# Designing a minibinder for glycine cleavage system H protein

The target is glycine cleavage system H protein from Pseudomonadota. Its binding site consists of hydrophobic strand residues among acidic side chains, bordered by loops and helices.

Target sequence: MNAIENNYKFATTHEWVKDNGDGTVLVGISQRAQELLGDVVFVELPEEGDITTAGENFSLIESVKAASDVYAPVSGEVLAVNEALDDSPETVNESPFDEGWIAKIKLSDPADLDNLMSYERYLASLED

Starting binder, 64 residues: SYDAALREYERRKGRKLTREEQKELFEEIRGHFTAEEILRIRKSIPGKPSYRDFLAALLQALRQ

Co-folded model of the target and the binder:
């Protein structure tokens, strides 16, 4: 877990958002999500220029145990994707909060971040 | 030809598979492969394959 958790926010569906502070964010899946999935074998990345809508799927992860849609935690435009996941999808398991990021998104509405949980609230939600 | 098996599957069904149907088909066939085999098949597909492309490669491998 990194020491700068303040700029991370979490969706109830286990996506994280890292606020870059410049109107862009990174998106990935949490440690809990990768544990539930098991060994990841495929990531269907979005494409640069794709428009995301908060709460709608924009990516898909397949593991040896399950397939999971990845829901966009924010609305915006995909600026970049983590192409390393095409060749090394296991990076999602090995480094979910850092190397395993999925997409960089330009926020259309910065207020979307206010709809997400802090890490502490997210962790508390997993116990219920 | 690399997607021939999936196209035949869809032809018999009478339509292209929805995203949910693609996931269901993957569930049906993944037990025929180890995780290592799945990754090898994934890496054999050039470029940025869609989930449908990935499924097509797996289904084709079953016929061989």
């Amino acid at each position: 877990m990194n020491a700068i958790e303040n700029n991370y926010k979490f969706a109830t569906t286990h996506e994280w958002v890292k606020d870059n502070g410049d109107g862009t964010v990174l998106v990935g899946i949490s440690q809990r999500a990768q544990e539930l999935l098991g060994d990841v074998v495929f990531v269907e990345l979005p494409e640069e220029g794709d428009i995301t809508t908060a709460g709608e799927n924009f990516s898909l992860i397949e593991s040896v145990k399950a397939a999971s849609d990845v829901y966009a935690p924010v609305s915006g435009e995909v600026l970049a994707v983590n192409e390393a996941l095409d060749d090394s999808p296991e990076t999602v398991n090995e480094s979910p909060f850092d190397e395993g990021w999925i997409a960089k998104i330009k926020l259309s509405d910065p207020a979307d971040l206010d709809n997400l949980m802090s890490y502490e609230r997210y962790l508390a939600s997993l116990e219920d | 030809s690399y997607d021939a098996a999936l196209r035949e599957y869809e032809r018999r069904k009478g339509r292209k598979l929805t995203r949910e149907e693609q996931k269901e088909l993957f569930e049906e066939i993944r037990g025929h492969f180890t995780a290592e085999e799945i990754l090898r098949i994934r890496k054999s597909i050039p470029g940025k394959p869609s989930y449908r492309d990935f499924l097509a490669a797996l289904l084709q491998a079953l016929r061989q």

All structures and binding effects described here are predicted by computation, not measured.

## Lys23Glu + Phe26Leu + Arg30Glu + Ile38His

What do these mutations in binder helices 2 and 3 do? Their predicted effect is negative, so the starting design stays. Originally, Lys23 and Arg30 form salt bridges with target Asp69 and Glu62, while Phe26 and Ile38 rest against target Glu62 and Val41. The candidate cannot be placed reliably. Charge repulsion is plausible, but no single mutation can be blamed.

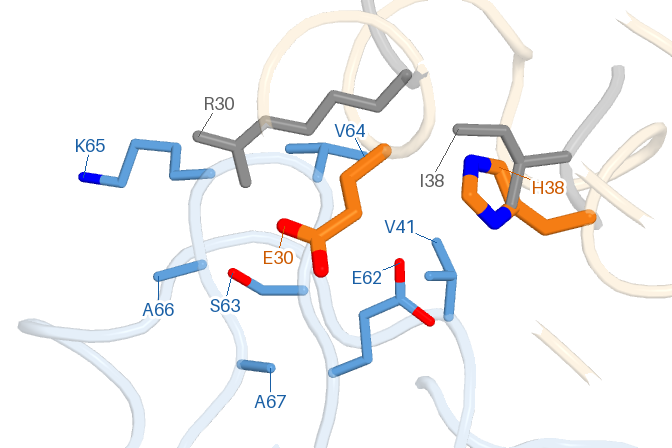
Arg30Glu and Ile38His near target Glu62 and Val41, with old side chains gray, new ones orange and target residues blue. Here and below, any dashes link polar atoms that lie close in one sampled model; the discussion ignores those that don't recur across predictions.

## Lys48Arg

Does exchanging one basic loop residue for another matter? This candidate is superior by the score and becomes the best design so far. Lysine only grazes the target, whereas arginine lies against target Leu45 and forms salt bridges with Glu83 and Asp86. Its broad guanidinium group probably spans the two acids more easily.

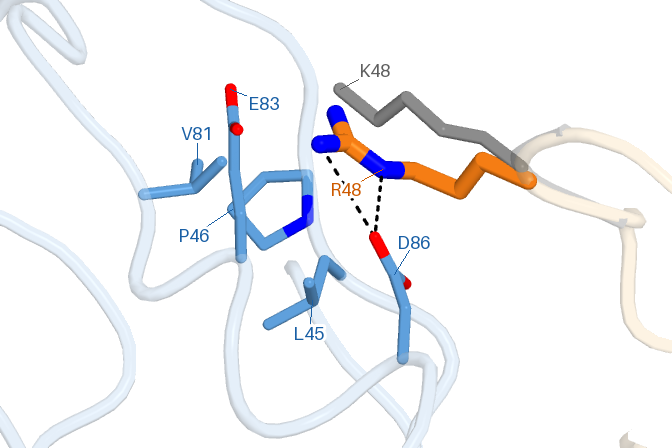
Lys48Arg beside target Leu45, Glu83 and Asp86.

## Ala35Lys

What does an extra lysine in helix 3 bring? The predicted effect is neutral, and the mutation is set aside. Unlike the short alanine, lysine reaches target Asp39 and settles against Val64. Binder Arg30, however, loses its salt bridge to target Glu62, perhaps cancelling the new charge pair.

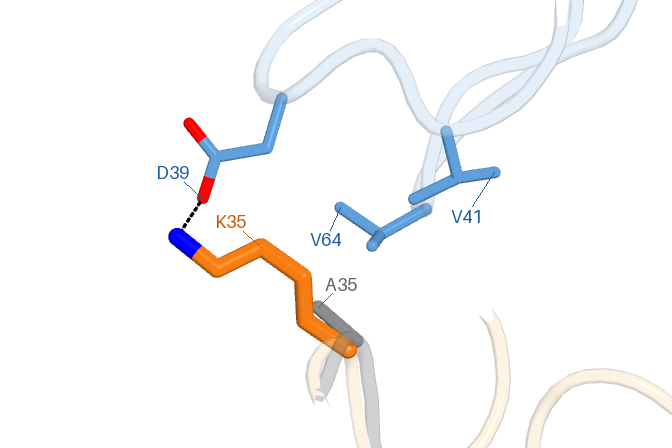
Ala35Lys near target Asp39, Val41 and Val64.

## Glu27Tyr

How does an aromatic ring fare at this helix 2 position? By the score, it is inferior to the best design so far. Neither glutamate nor tyrosine holds a lasting contact with the target, so the contacts leave this unexplained.

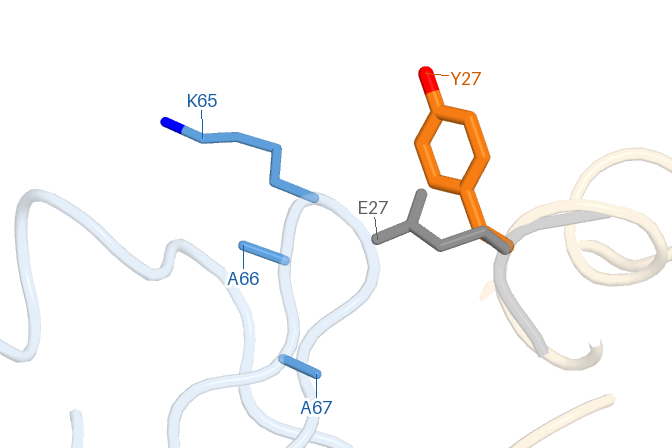
Glu27Tyr near target Lys65, Ala66 and Ala67.

## Tyr51Lys

What happens with lysine at this helix 4 position? The predicted effect is strongly negative. Tyr51 nestles against target Phe42, Leu60 and Glu62, hydrogen bonding to Glu62 and, through its backbone, to Glu44. With lysine, no dependable binding arrangement emerges. A flexible, charged chain seems a poor substitute for a ring covering hydrophobic surface.

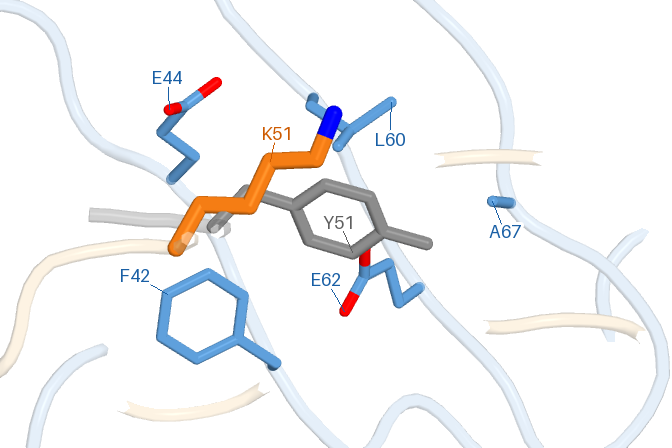
Tyr51Lys among target Phe42, Glu44, Leu60 and Glu62.

## Arg19Tyr + Glu27Met + Ala35Met + Arg48Thr

How do these uncharged replacements compare? The candidate is far inferior by the score, and its placement is uncertain. Binder positions 27 and 35 have little contact to lose, but Arg19 pairs with target Glu44, and Arg48 with target Glu83 and Asp86. Removing those salt bridges may contribute, though the mutations are not tested separately.

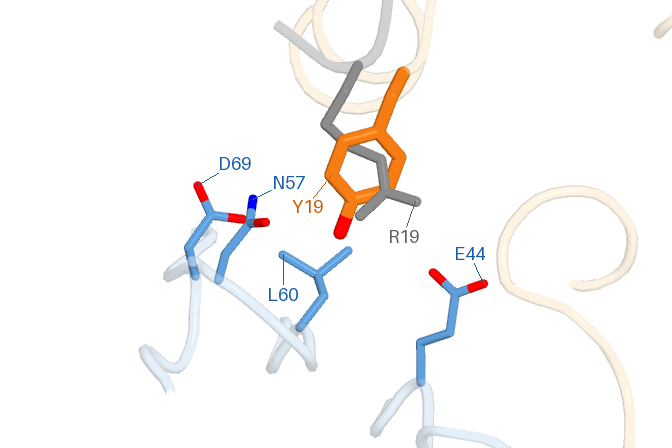
Arg19Tyr near target Glu44, Leu60 and Asp69.

## Phe26Tyr

What does adding a hydroxyl to this helix 2 ring do? It has a negative predicted effect. Tyrosine keeps the contact with target Glu62, adds Ala66 and Ala67, and hydrogen bonds to the Ser63 backbone. Meanwhile, binder Arg30 loses its salt bridge to target Glu62, which may outweigh those additions.

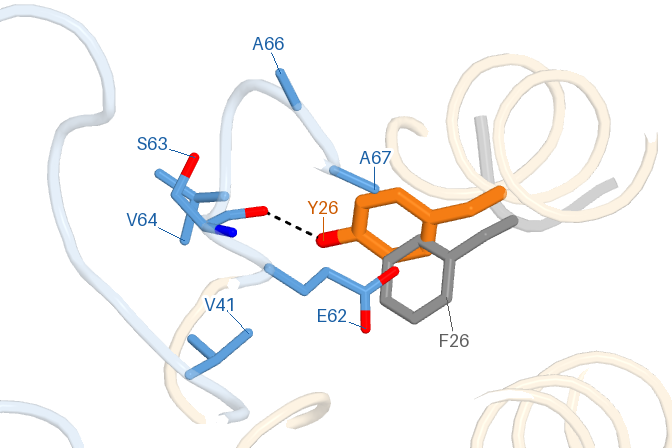
Phe26Tyr beside target Glu62, Ser63, Ala66 and Ala67.

## Tyr51Leu

How does leucine compare with tyrosine in helix 4? It is inferior by the score. Leucine still touches target Leu60 and Glu62, but gives up Phe42 and the hydrogen bonds. Elsewhere, binder Phe26, Glu27 and Phe54 gain contacts while Arg30, Arg42 and Arg48 lose some. Hydrophobicity alone apparently replaces only part of what tyrosine supplies.

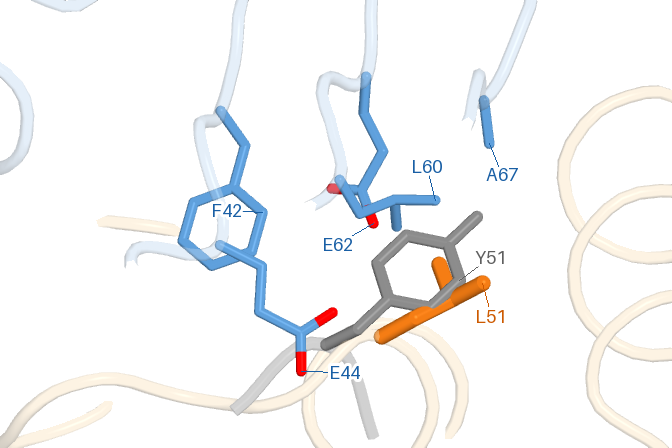
Tyr51Leu among target Phe42, Leu60 and Glu62.

## Arg30Ile

What follows from a branched hydrophobic residue at this helix 2 position? The predicted effect is negative. Arg30 pairs with target Glu62 and hydrogen bonds to the backbone of Val64 and Lys65, whereas isoleucine merely brushes Val64. This probably leaves that stretch of the target short of a polar partner.

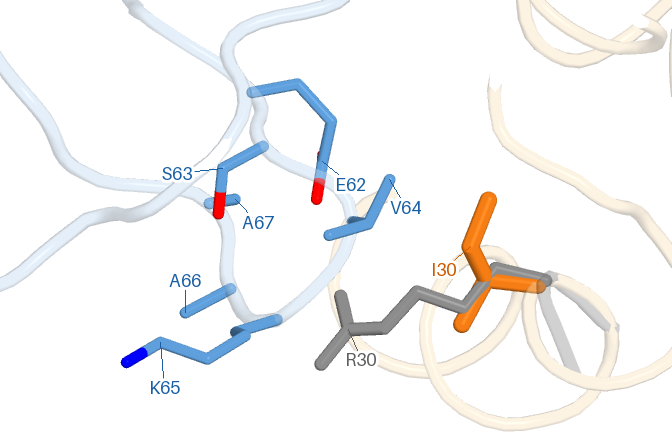
Arg30Ile near target Glu62, Val64 and Lys65.

## Arg30Leu

And leucine at the same position? By the score, it is far inferior to the best design so far, which still carries only Lys48Arg. Leucine likewise cannot supply arginine's polar bonds. The modelled complex is too uncertain to show why the penalty exceeds isoleucine's.

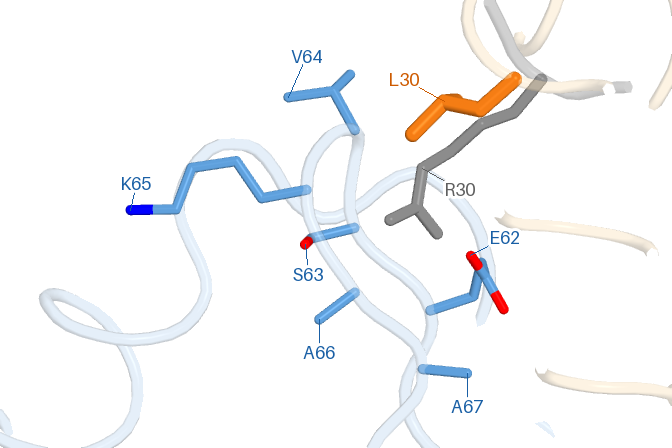
Arg30Leu near target Glu62, Val64 and Lys65.

## Glu27Gln + Arg30Ile + Ala35Lys + Lys43Asp

What does this combination across helices 2 and 3 do? Its predicted effect is positive, and all four mutations join Lys48Arg in the best design so far.

Where Glu27 makes no stable contact, Gln27 hydrogen bonds to target Glu62 and the backbone of Ser63 and Ala66. Ile30 rests on target Val64, and Lys35 pairs with target Asp39. Asp43 has no steady partner, and binder Arg42 and Arg48 lose salt bridges to target Asp86 and Glu83, respectively.

An amide can donate hydrogen bonds where a carboxylate cannot, so Gln27 may take over Arg30's polar role, making isoleucine acceptable. The gain nevertheless belongs to the combination.

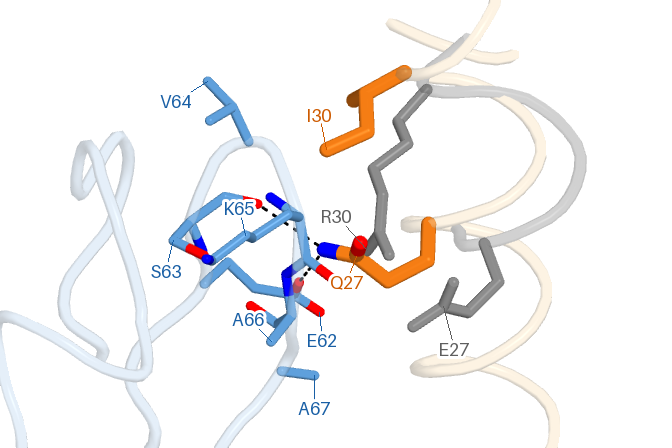
Arg30Ile and Glu27Gln beside target Glu62, Ser63, Val64 and Ala66.

## Phe26Val

How does a smaller side chain fare next to Gln27? It is superior by the score and is carried forward. Valine gives up the ring's contact with target Val41 but keeps Glu62. Binder Ile30 now touches target Glu62, Arg42 regains target Phe42, and Arg48 again pairs with target Glu83. Less bulk may let this version of the interface settle more closely.

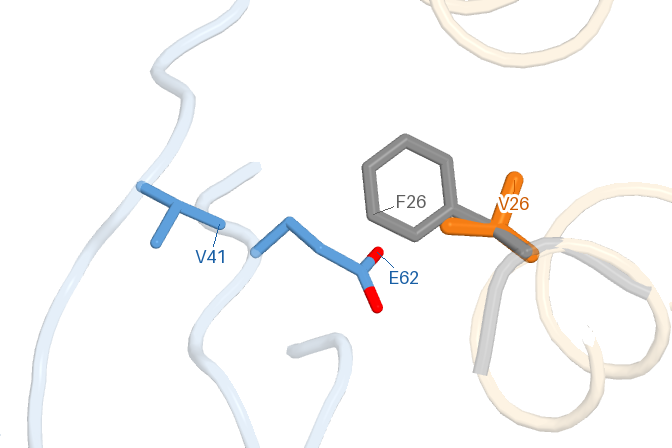
Phe26Val near target Val41 and Glu62.

## Arg48Asn + Pro49Lys + Ser50Met + Tyr51Lys

What comes of rewriting the stretch leading into helix 4? A strongly negative predicted effect results. Asn48 lacks the salt bridges to target Glu83 and Asp86, Lys49 loses proline's contact with target Phe42, and Met50 finds no partner. Of tyrosine's contacts, Lys51 retains only target Phe42. Tyr51Lys alone is costly in an earlier candidate, but the other mutations may contribute.

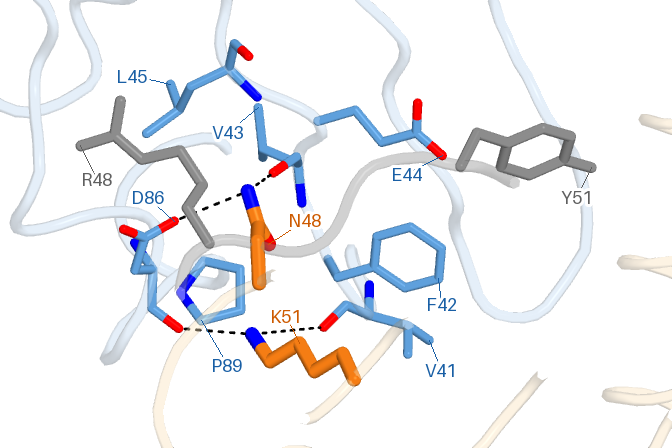
Tyr51Lys and Arg48Asn near target Phe42, Glu44 and Asp86, with the old binder superimposed on the new pose.

## Gln27Ala

What if position 27 is trimmed to a methyl group? The candidate is far inferior by the score. Glutamine's hydrogen bonds vanish, and alanine only skims target Lys65. Binder Arg19 and Lys23 also lose contact with target Leu60, and Arg19 with target Glu44, suggesting that glutamine helps position helix 2.

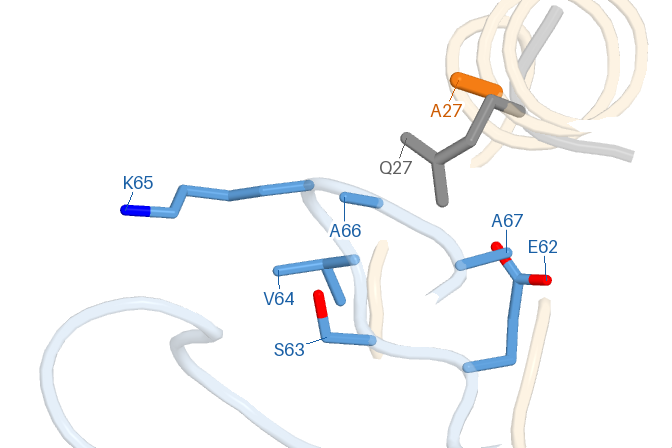
Gln27Ala near target Glu62, Ser63, Lys65 and Ala66.

## Phe54Tyr

What does a hydroxyl on this helix 4 ring change? The predicted effect is negative. Tyrosine stays against target Phe42 and Glu62 and adds a hydrogen bond to the latter, but binder Ile30 loses its contact with that glutamate. The new bond may not repay that loss or the cost of drawing a hydroxyl out of water.

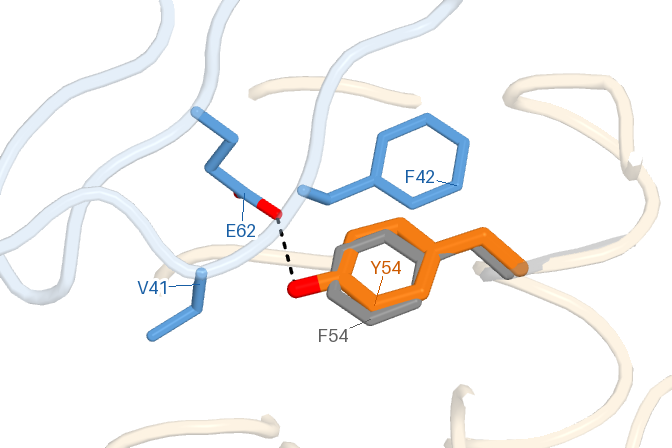
Phe54Tyr beside target Phe42 and Glu62.

## Gln27Lys

How does a positive charge fare at position 27? By the score, lysine is far inferior to glutamine. Despite the nearby target Glu62, it makes only glancing contact with Lys65, and binder Arg19 and Lys23 suffer the same losses as with alanine. Hydrogen bond geometry appears to matter more here than opposite charge.

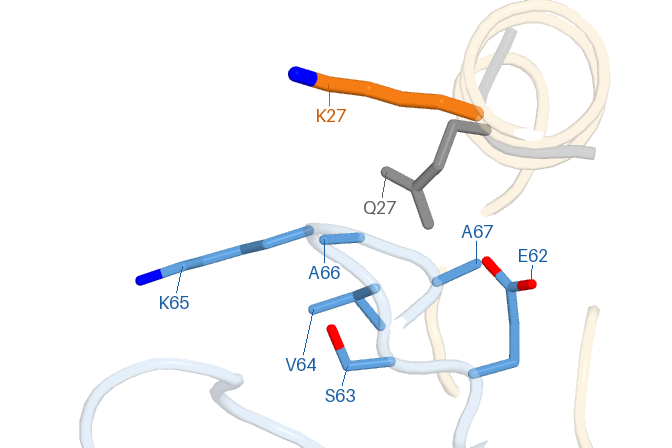
Gln27Lys near target Glu62, Ser63, Lys65 and Ala66.

## Glu20Gln

What does neutralizing this helix 2 acid do? The predicted effect is negligible, so Glu20 stays. Glutamine removes a like charge close to target Asp69 but forms no lasting contact, suggesting that the repulsion costs little.

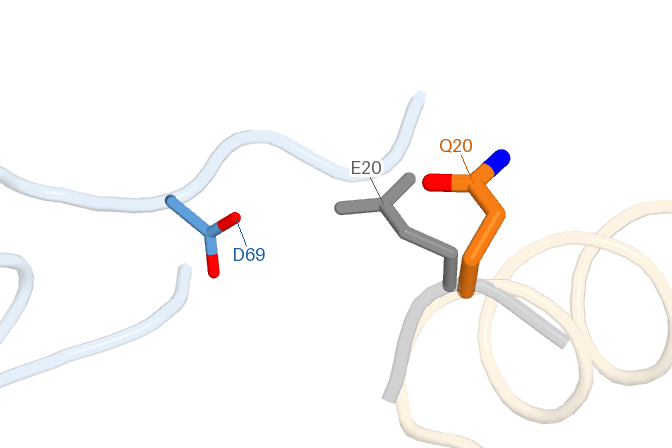
Glu20Gln near target Asp69.

## Thr18Ser + Leu25Tyr + Ile38Leu + Gln60Arg

How do these scattered mutations fare together? Their predicted effect is strongly negative. Only binder position 38 touches the target, meeting Val41 both before and after. Yet Arg19 loses target Glu44 and Leu60, and Val26 loses target Glu62. A shift of helix 2 is possible, but the contacts do not identify its cause.

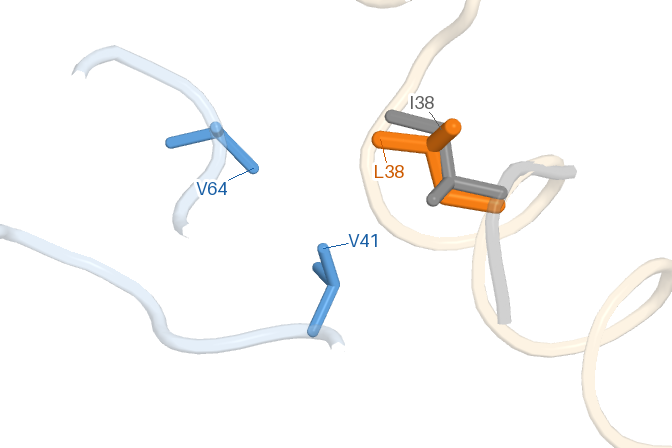
Ile38Leu near target Val41 and Val64.

## The best design

The overall best carries Phe26Val + Glu27Gln + Arg30Ile + Ala35Lys + Lys43Asp + Lys48Arg. It is far superior to the start by the score, and its interface is predicted with confidence.

Final sequence: SYDAALREYERRKGRKLTREEQKELVQEIIGHFTKEEILRIRDSIPGRPSYRDFLAALLQALRQ

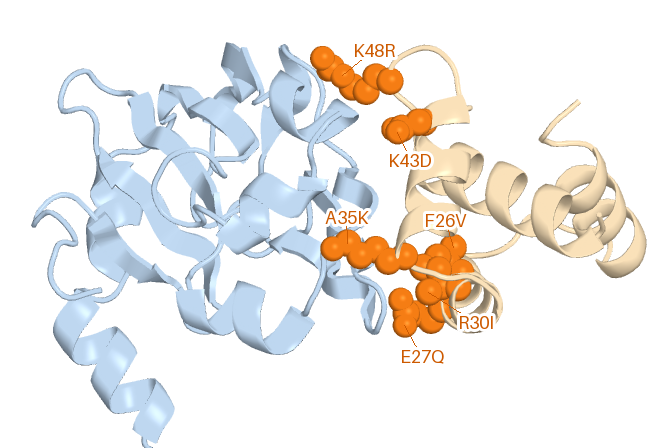
The final complex, with the target pale blue, the binder pale orange and side chains that differ from the start as orange spheres.

## What this target wants

The predictions favor tyrosine at binder position 51, covering target Phe42 and Leu60, and glutamine at 27, hydrogen bonding to target Glu62 and the neighboring backbone. Alongside Gln27, they favor a small valine at 26 and phenylalanine over tyrosine at 54, and they accept isoleucine at 30. With Glu27, arginine is preferred at 30.

Around this center, the favored design meets acids with bases: binder Arg19 and Lys23 face the target's Glu44 and Asp69 patch, Arg48 reaches target Glu83 and Asp86, and Lys35, neutral in effect on its own, pairs with target Asp39.

The predictions argue against lysine or leucine at 51, alanine or lysine at 27, and removing Arg30 without another hydrogen bond donor nearby. They also caution against tyrosine at 26 or 54, where an added hydrogen bond comes at the expense of an existing contact with target Glu62.